Student: Which surface does this minibinder cover? The target is holo-ACP synthase from Bacillota.

Target: MILGIGTDLVELKRIVQVGEDALASKILTFSERAIYEKKKKKSEFLGGRFAAKEAISKAFGTGIGRFIAFQDIEILPNELGQPVVSIASIVWEKTERKPATIHLTITHSHEYAVAFAILEQRVWNE

Starting binder: MEETYELKAHAEIEKDDDEKYVYIRFTLRTDDGEEYEAFIRAPADALNKEILKKLVGLGERALSSIGPVVFRFSVEDLFRQVEELIEAQ

Folding the sequences together gives this model.
């Protein structure tokens, strides 16, 4: 059962203007930061994660704010390089939802990062 | 394979002072008749054919994990909508 969808587009120039390390400190988890530090194209990684976390928050219907913070969302690659989303348990409590699955896709050009997210509830807690 | 989803897309333009923004509204209809909307707001010049192709492709990949999806639009038709909106302004 689909509970929501969200999408976001971010301009990579703005990521640079804000300051990459400052933004990384605000939006990345510890594990994501480790990946970020190894990236050569840091703005693309950050833009992708920023767009993805915004899209996920839109799929919840809340946006980033009192119910879902950037640090509550963790996006790590699996063995195939696909983004896998983990949500802090407190978010499910705050939004009064059973834990659900998030399907996420991310892409970028040299100017923009784009993400698409789907919040899906399986029959059981998945 | 019992569930099929429909995805529609519609473009609209917004003028904000001297800047033009395009909204693309994606509407997903589930097999039980529920509808969900996602919006993307972008500067009009950001929505070239390459970006729209990427955006639609992202939606297709994300939805492929859930079930079969029928797209009720093409990238070409959506791009034409955006072009016409920009030119009409």

Tutor: Mostly a face of beta strands, spanning target M1 to L9 and H103 to E120. The binder's strands lie along the first stretch and its first helix along the second. All structures here are predictions, and every effect on binding is computed from them rather than measured.

Student: How does a candidate with the binder edits L55Y/L58M fare?

Tutor: It is inferior to the start by the score. In the first helix, L55 rests on target V114, and L58 spans target T105 to T107, V114 and A115. The candidate has no reliable placement, so its contacts are unknown. A bulky tyrosine and a longer methionine may crowd the helix off the sheet.

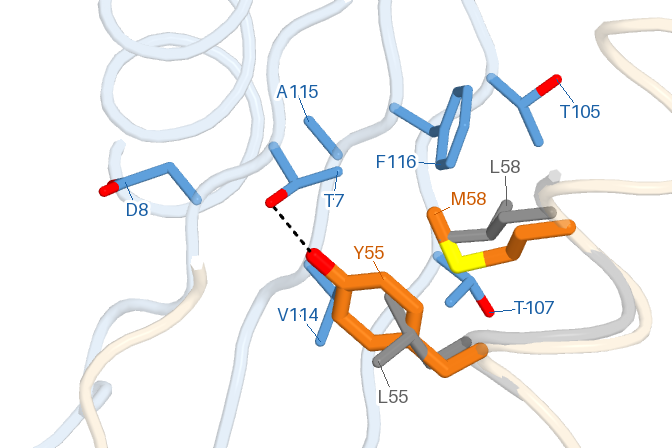
L55Y/L58M near target T105, T107, V114 and F116, with old side chains gray, new ones orange and target residues blue. Dashes in these pictures mark polar contacts in a single prediction; the discussion ignores those that don't recur across predictions.

Student: What about I40F/L58Y?

Tutor: The calculation disfavors it. I40, on the binder's third strand, lies against target T7, D8 and L9. Both edits put rigid rings where aliphatic side chains already meet the target. Crowding is plausible, though no dependable complex emerges to show it.

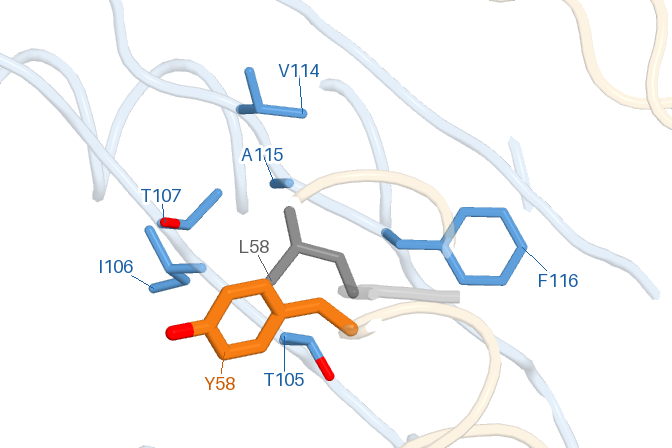
L58Y beside target T105, T107, V114 and F116.

Student: And F26Y/R61N?

Tutor: Inferior by the score. F26, on the second strand, grazes target I5 and F116, while R61, in the helix, brushes target T105. Tyrosine's hydroxyl may lack a partner among those greasy neighbors, and asparagine has less reach than arginine. With the binding mode uncertain, these remain guesses.

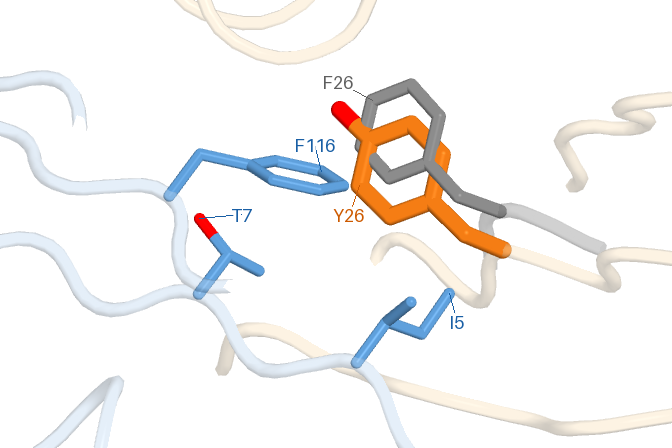
F26Y with target I5, T7 and F116.

Student: What does L28K/K54A do?

Tutor: It is disfavored, so the start remains the working design. L28, on the second strand, covers target I2 and I5, and helix residue K54 leans on target T107. The candidate finds no convincing position. I suspect the cost of a charge against two isoleucines, but shortening K54 could also matter.

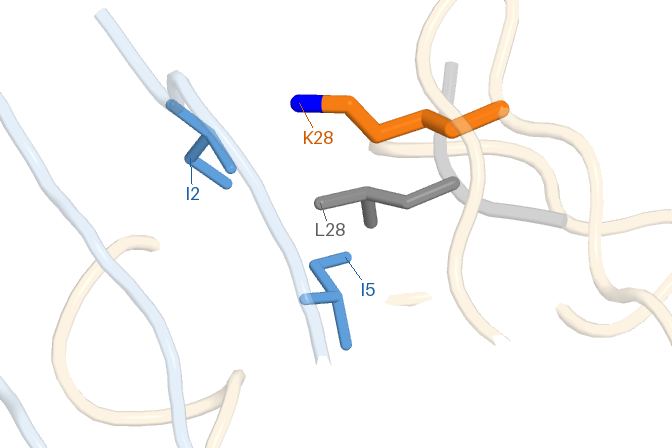
L28K next to target I2 and I5.

Student: How about L58A/I66A?

Tutor: That candidate is far superior by the score and becomes the working design. Of leucine's broad footprint, A58 keeps only target T105. Further along the helix, A66 keeps target I2 but gives up H103, I118 and E120. Binder A42 also leaves target L9, while binder F26, Y36 and A38 gain packing on target F116, G4 and T7, respectively. Smaller side chains may let the whole binder seat better, although neither edit can take the credit alone.

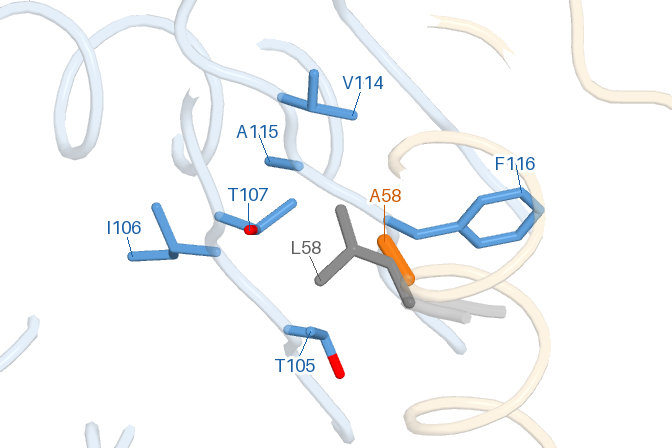
L58A facing target T105, T107, V114 and F116.

Student: From there, what happens with L28I/Y36Q/A38V?

Tutor: The calculation strongly disfavors it. I28 holds target I5 but loses I2. On the third strand, Y36 hydrogen-bonds to the target's I2 backbone and covers I2 to G4, whereas Q36 merely skims that stretch. V38 touches the same target residues as alanine, I5 to T7. Binder A62 and A66 also lose target I118 and I2, so thinner cover of this hydrophobic patch is a likely cause.

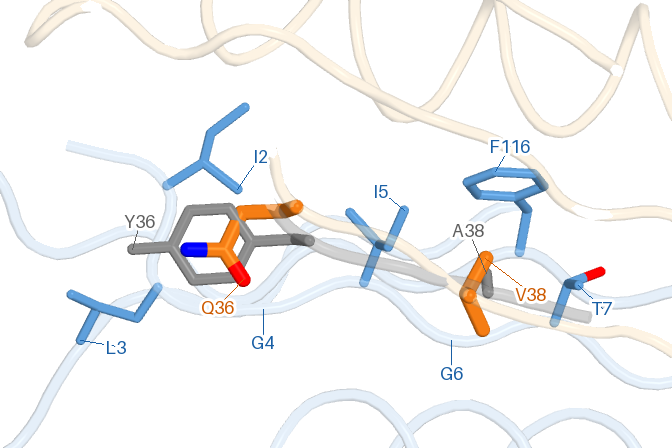
Y36Q/A38V along target I2 to T7.

Student: And A38E/I40A/R61S?

Tutor: It is inferior to the working design by the score. E38 trades target T7 for the target's K58, which also gains a hydrogen bond from the backbone of binder F39. S61 hydrogen-bonds to target T105. However, A40 retains only target L9, and binder A62 comes off target I118. The new polar contacts apparently fail to repay lost packing or a carboxylate beside target I5.

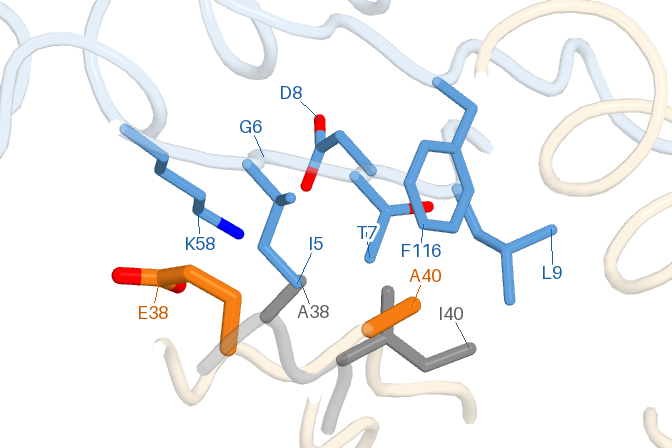
A38E/I40A near target I5 to L9 and K58.

Student: What about Y36M/I40A?

Tutor: The calculation favors it, and both edits enter the working design. M36 gives up tyrosine's hydrogen bond but extends the packing on target I2 to G4 out to I5, as suits a flexible, nonpolar chain. A40 now only grazes target T7. Either better hydrophobic cover or relief of bulk could explain the gain.

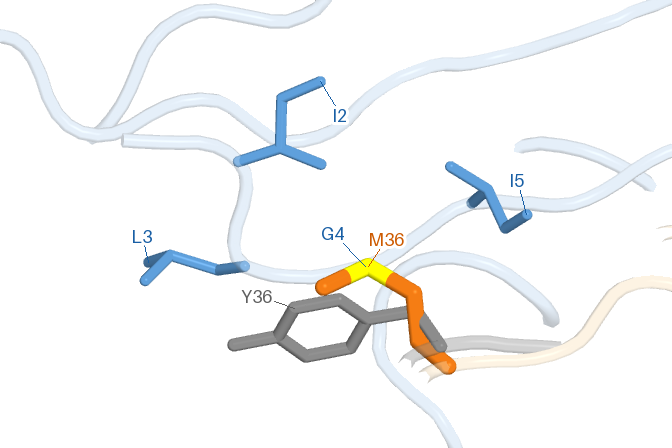
Y36M over target I2, L3, G4 and I5.

Student: How does L28W/E37H/A66G fare?

Tutor: By the score it is far inferior. Binder L28 and A66 both touch target I2, while E37, on the third strand, hardly reaches target I5. No trustworthy arrangement is predicted for the candidate. Tryptophan may be too large here, and glycine both removes a methyl group and tends to loosen helices.

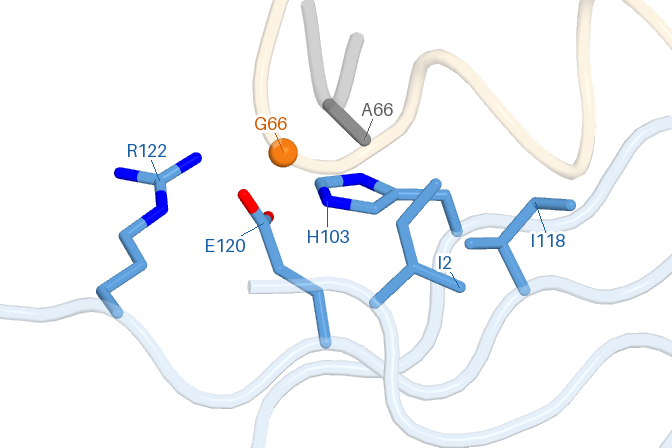
A66G, overlaid on the working design's pose, near target I2, H103, I118 and E120.

Student: And M36W/A38E/A62V?

Tutor: Heavily disfavored. W36 keeps target L3 and G4 but misses both isoleucines, I2 and I5. E38 again reaches target K58. In the helix, V62 adds target H103 and L104 to its contacts with F116 and I118, but the backbone hydrogen bond from position 62 to target T105 disappears. Extra bulk may displace the binder from better interactions.

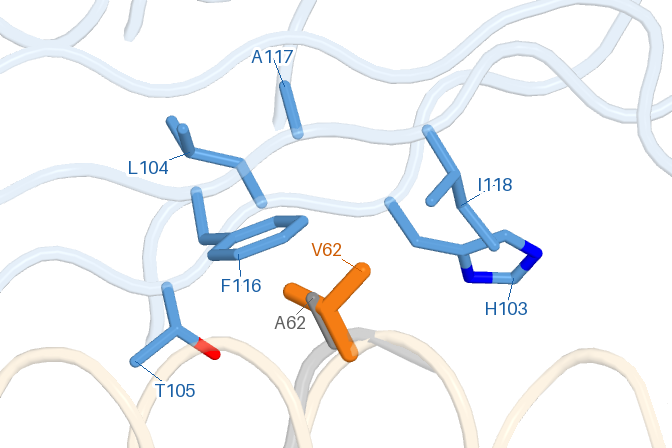
A62V among target H103, L104, T105, F116 and I118.

Student: What comes of M36Y/A38D/R61G?

Tutor: A candidate far inferior by the score, with no settled position on the target. Aspartate puts a charge where A38 meets target I5 and G6, and glycine removes the side chain resting on target T105, perhaps weakening the helix too. Those are likelier culprits than tyrosine, which earlier designs accommodate.

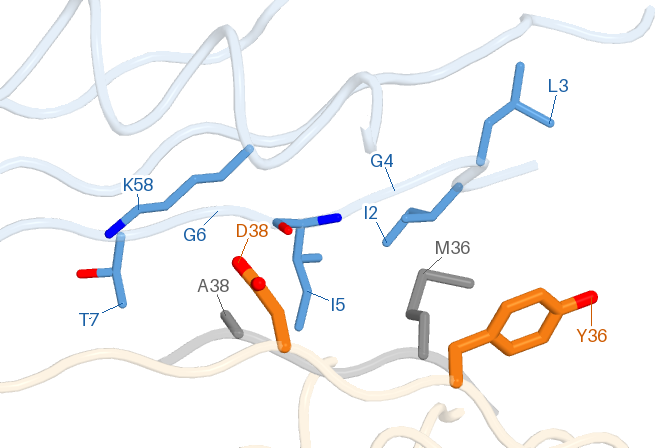
M36Y/A38D, overlaid on the working design's pose, with target I2 to T7 and K58.

Student: What about E34R/I51L/G59A?

Tutor: It is favored by the calculation, and all three edits carry forward. On the third strand, E34 has no consistent partner, but R34 hydrogen-bonds to the target's I2 backbone. In the helix, L51 adds target L9 to its contact with Y112, and A59 puts a methyl against target F116, which glycine scarcely touches. Binder A40 now packs along target T7 to L9, though binder K54 loses target S109 and a hydrogen bond to the H108 backbone. These modest additions seem to fill gaps, but their separate shares are unknown.

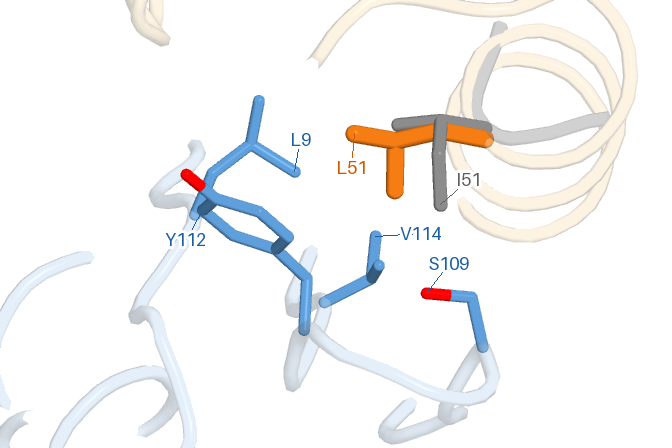
I51L beside target L9, S109, Y112 and V114.

Student: How does M36Y/E37R compare?

Tutor: It is about level by the score, so the working design stays. Y36 covers target I2 to I5 as methionine does, and adds a hydrogen bond to the I2 backbone without evident benefit. R37, like glutamate, only brushes target I5, which may be why reversing the charge matters little.

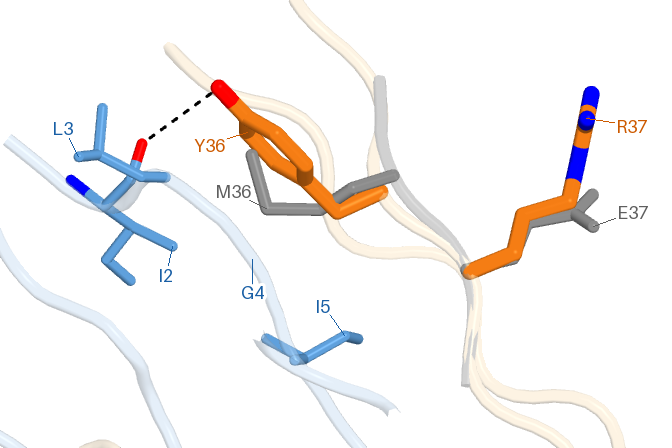
M36Y/E37R alongside target I2 to I5.

Student: And M36Y/F71L?

Tutor: The calculation has no real preference, and neither edit is kept. Y36 makes the same packing and hydrogen bond again. Position 71, on the fourth strand, has no lasting target contact with either side chain. Binder E50 and K54 pick up target S109, to no apparent advantage.

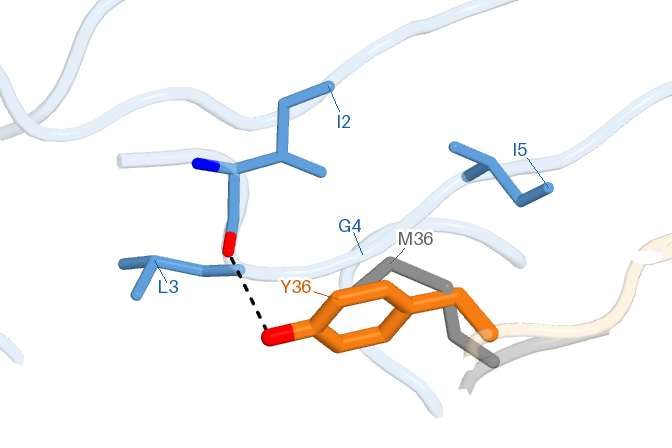
M36Y against target I2, L3, G4 and I5.

Student: What about M36Y/E37R/L63A?

Tutor: Roughly equal by the score, leaving the working design unchanged. Here Y36 covers only target I2 to G4, without the hydrogen bond, and R37 stays marginal. In the helix, A63 nearly lets go of target I118. Binder A66 shifts from target I2 onto H103 and I118, and the backbone of binder S65 hydrogen-bonds to H103, which may compensate.

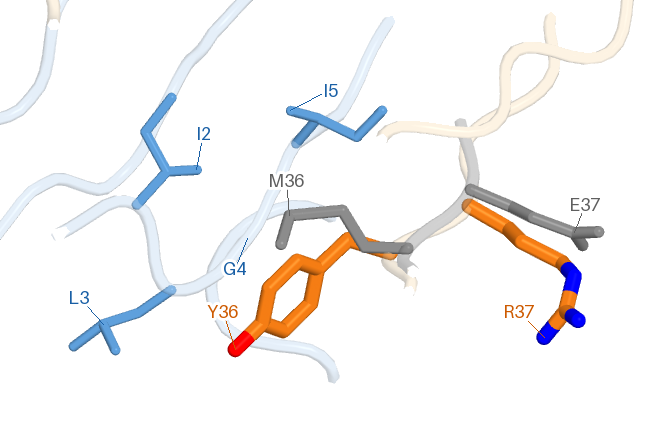
M36Y/E37R near target I2, L3, G4 and I5.

Student: And E37D/R41K?

Tutor: It is neither favored nor disfavored, and is not adopted. Both third-strand edits preserve charge, and before and after, position 37 just skims target I5 and position 41 target L9. Binder K54 gains target S109, but little else changes.

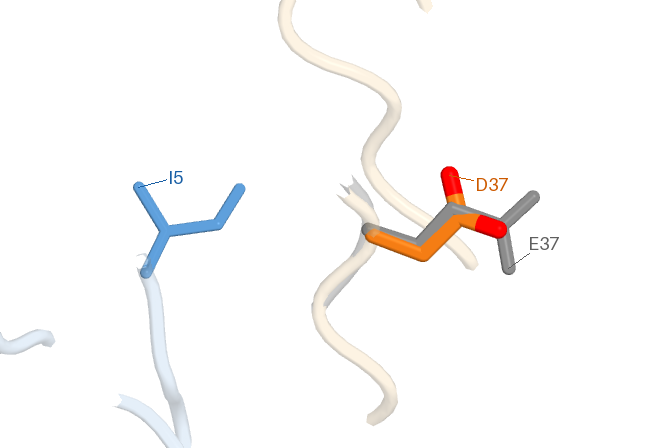
E37D next to target I5.

Student: Which design is best overall?

Tutor: The one carrying E34R/Y36M/I40A/I51L/L58A/G59A/I66A. It is far superior to the start by the score, and its interface is confidently predicted.

Final binder: MEETYELKAHAEIEKDDDEKYVYIRFTLRTDDGREMEAFARAPADALNKELLKKLVGAAERALSSAGPVVFRFSVEDLFRQVEELIEAQ

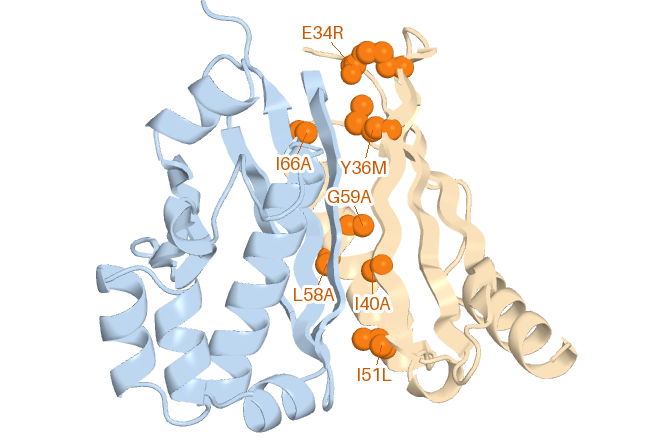
The final complex, with the target pale blue, the binder pale orange and side chains that differ from the start as orange spheres.

Student: So what does this target want from a binder?

Tutor: The predictions favor a close, largely nonpolar fit, with the caveat that every edit comes in a combination. Target I2 and I5 take hydrophobic cover from binder L28 and from methionine or tyrosine at 36, while binder Y5 and R34 hydrogen-bond to the I2 backbone. Small alanines at binder 38 and 40 suit the strand from target I5 to L9, and binder L51 bridges target L9 and Y112.

Along the helix, the calculation favors alanines at binder 58, 59, 62 and 66, facing target T105, F116, I118 and I2, with the backbone at 58 and 62 hydrogen-bonding to T105. Binder L55 covers target V114, and binder F26 meets target F116. Binder 37, 41 and 71 appear tolerant of the changes tried.

The disfavored candidates suggest avoiding large side chains at binder 58, rings at 40 and 55, tryptophan at 28 or 36, charge at 28 or 38, and glycine at 61 or 66. On this surface, extra contacts alone do not promise stronger predicted binding.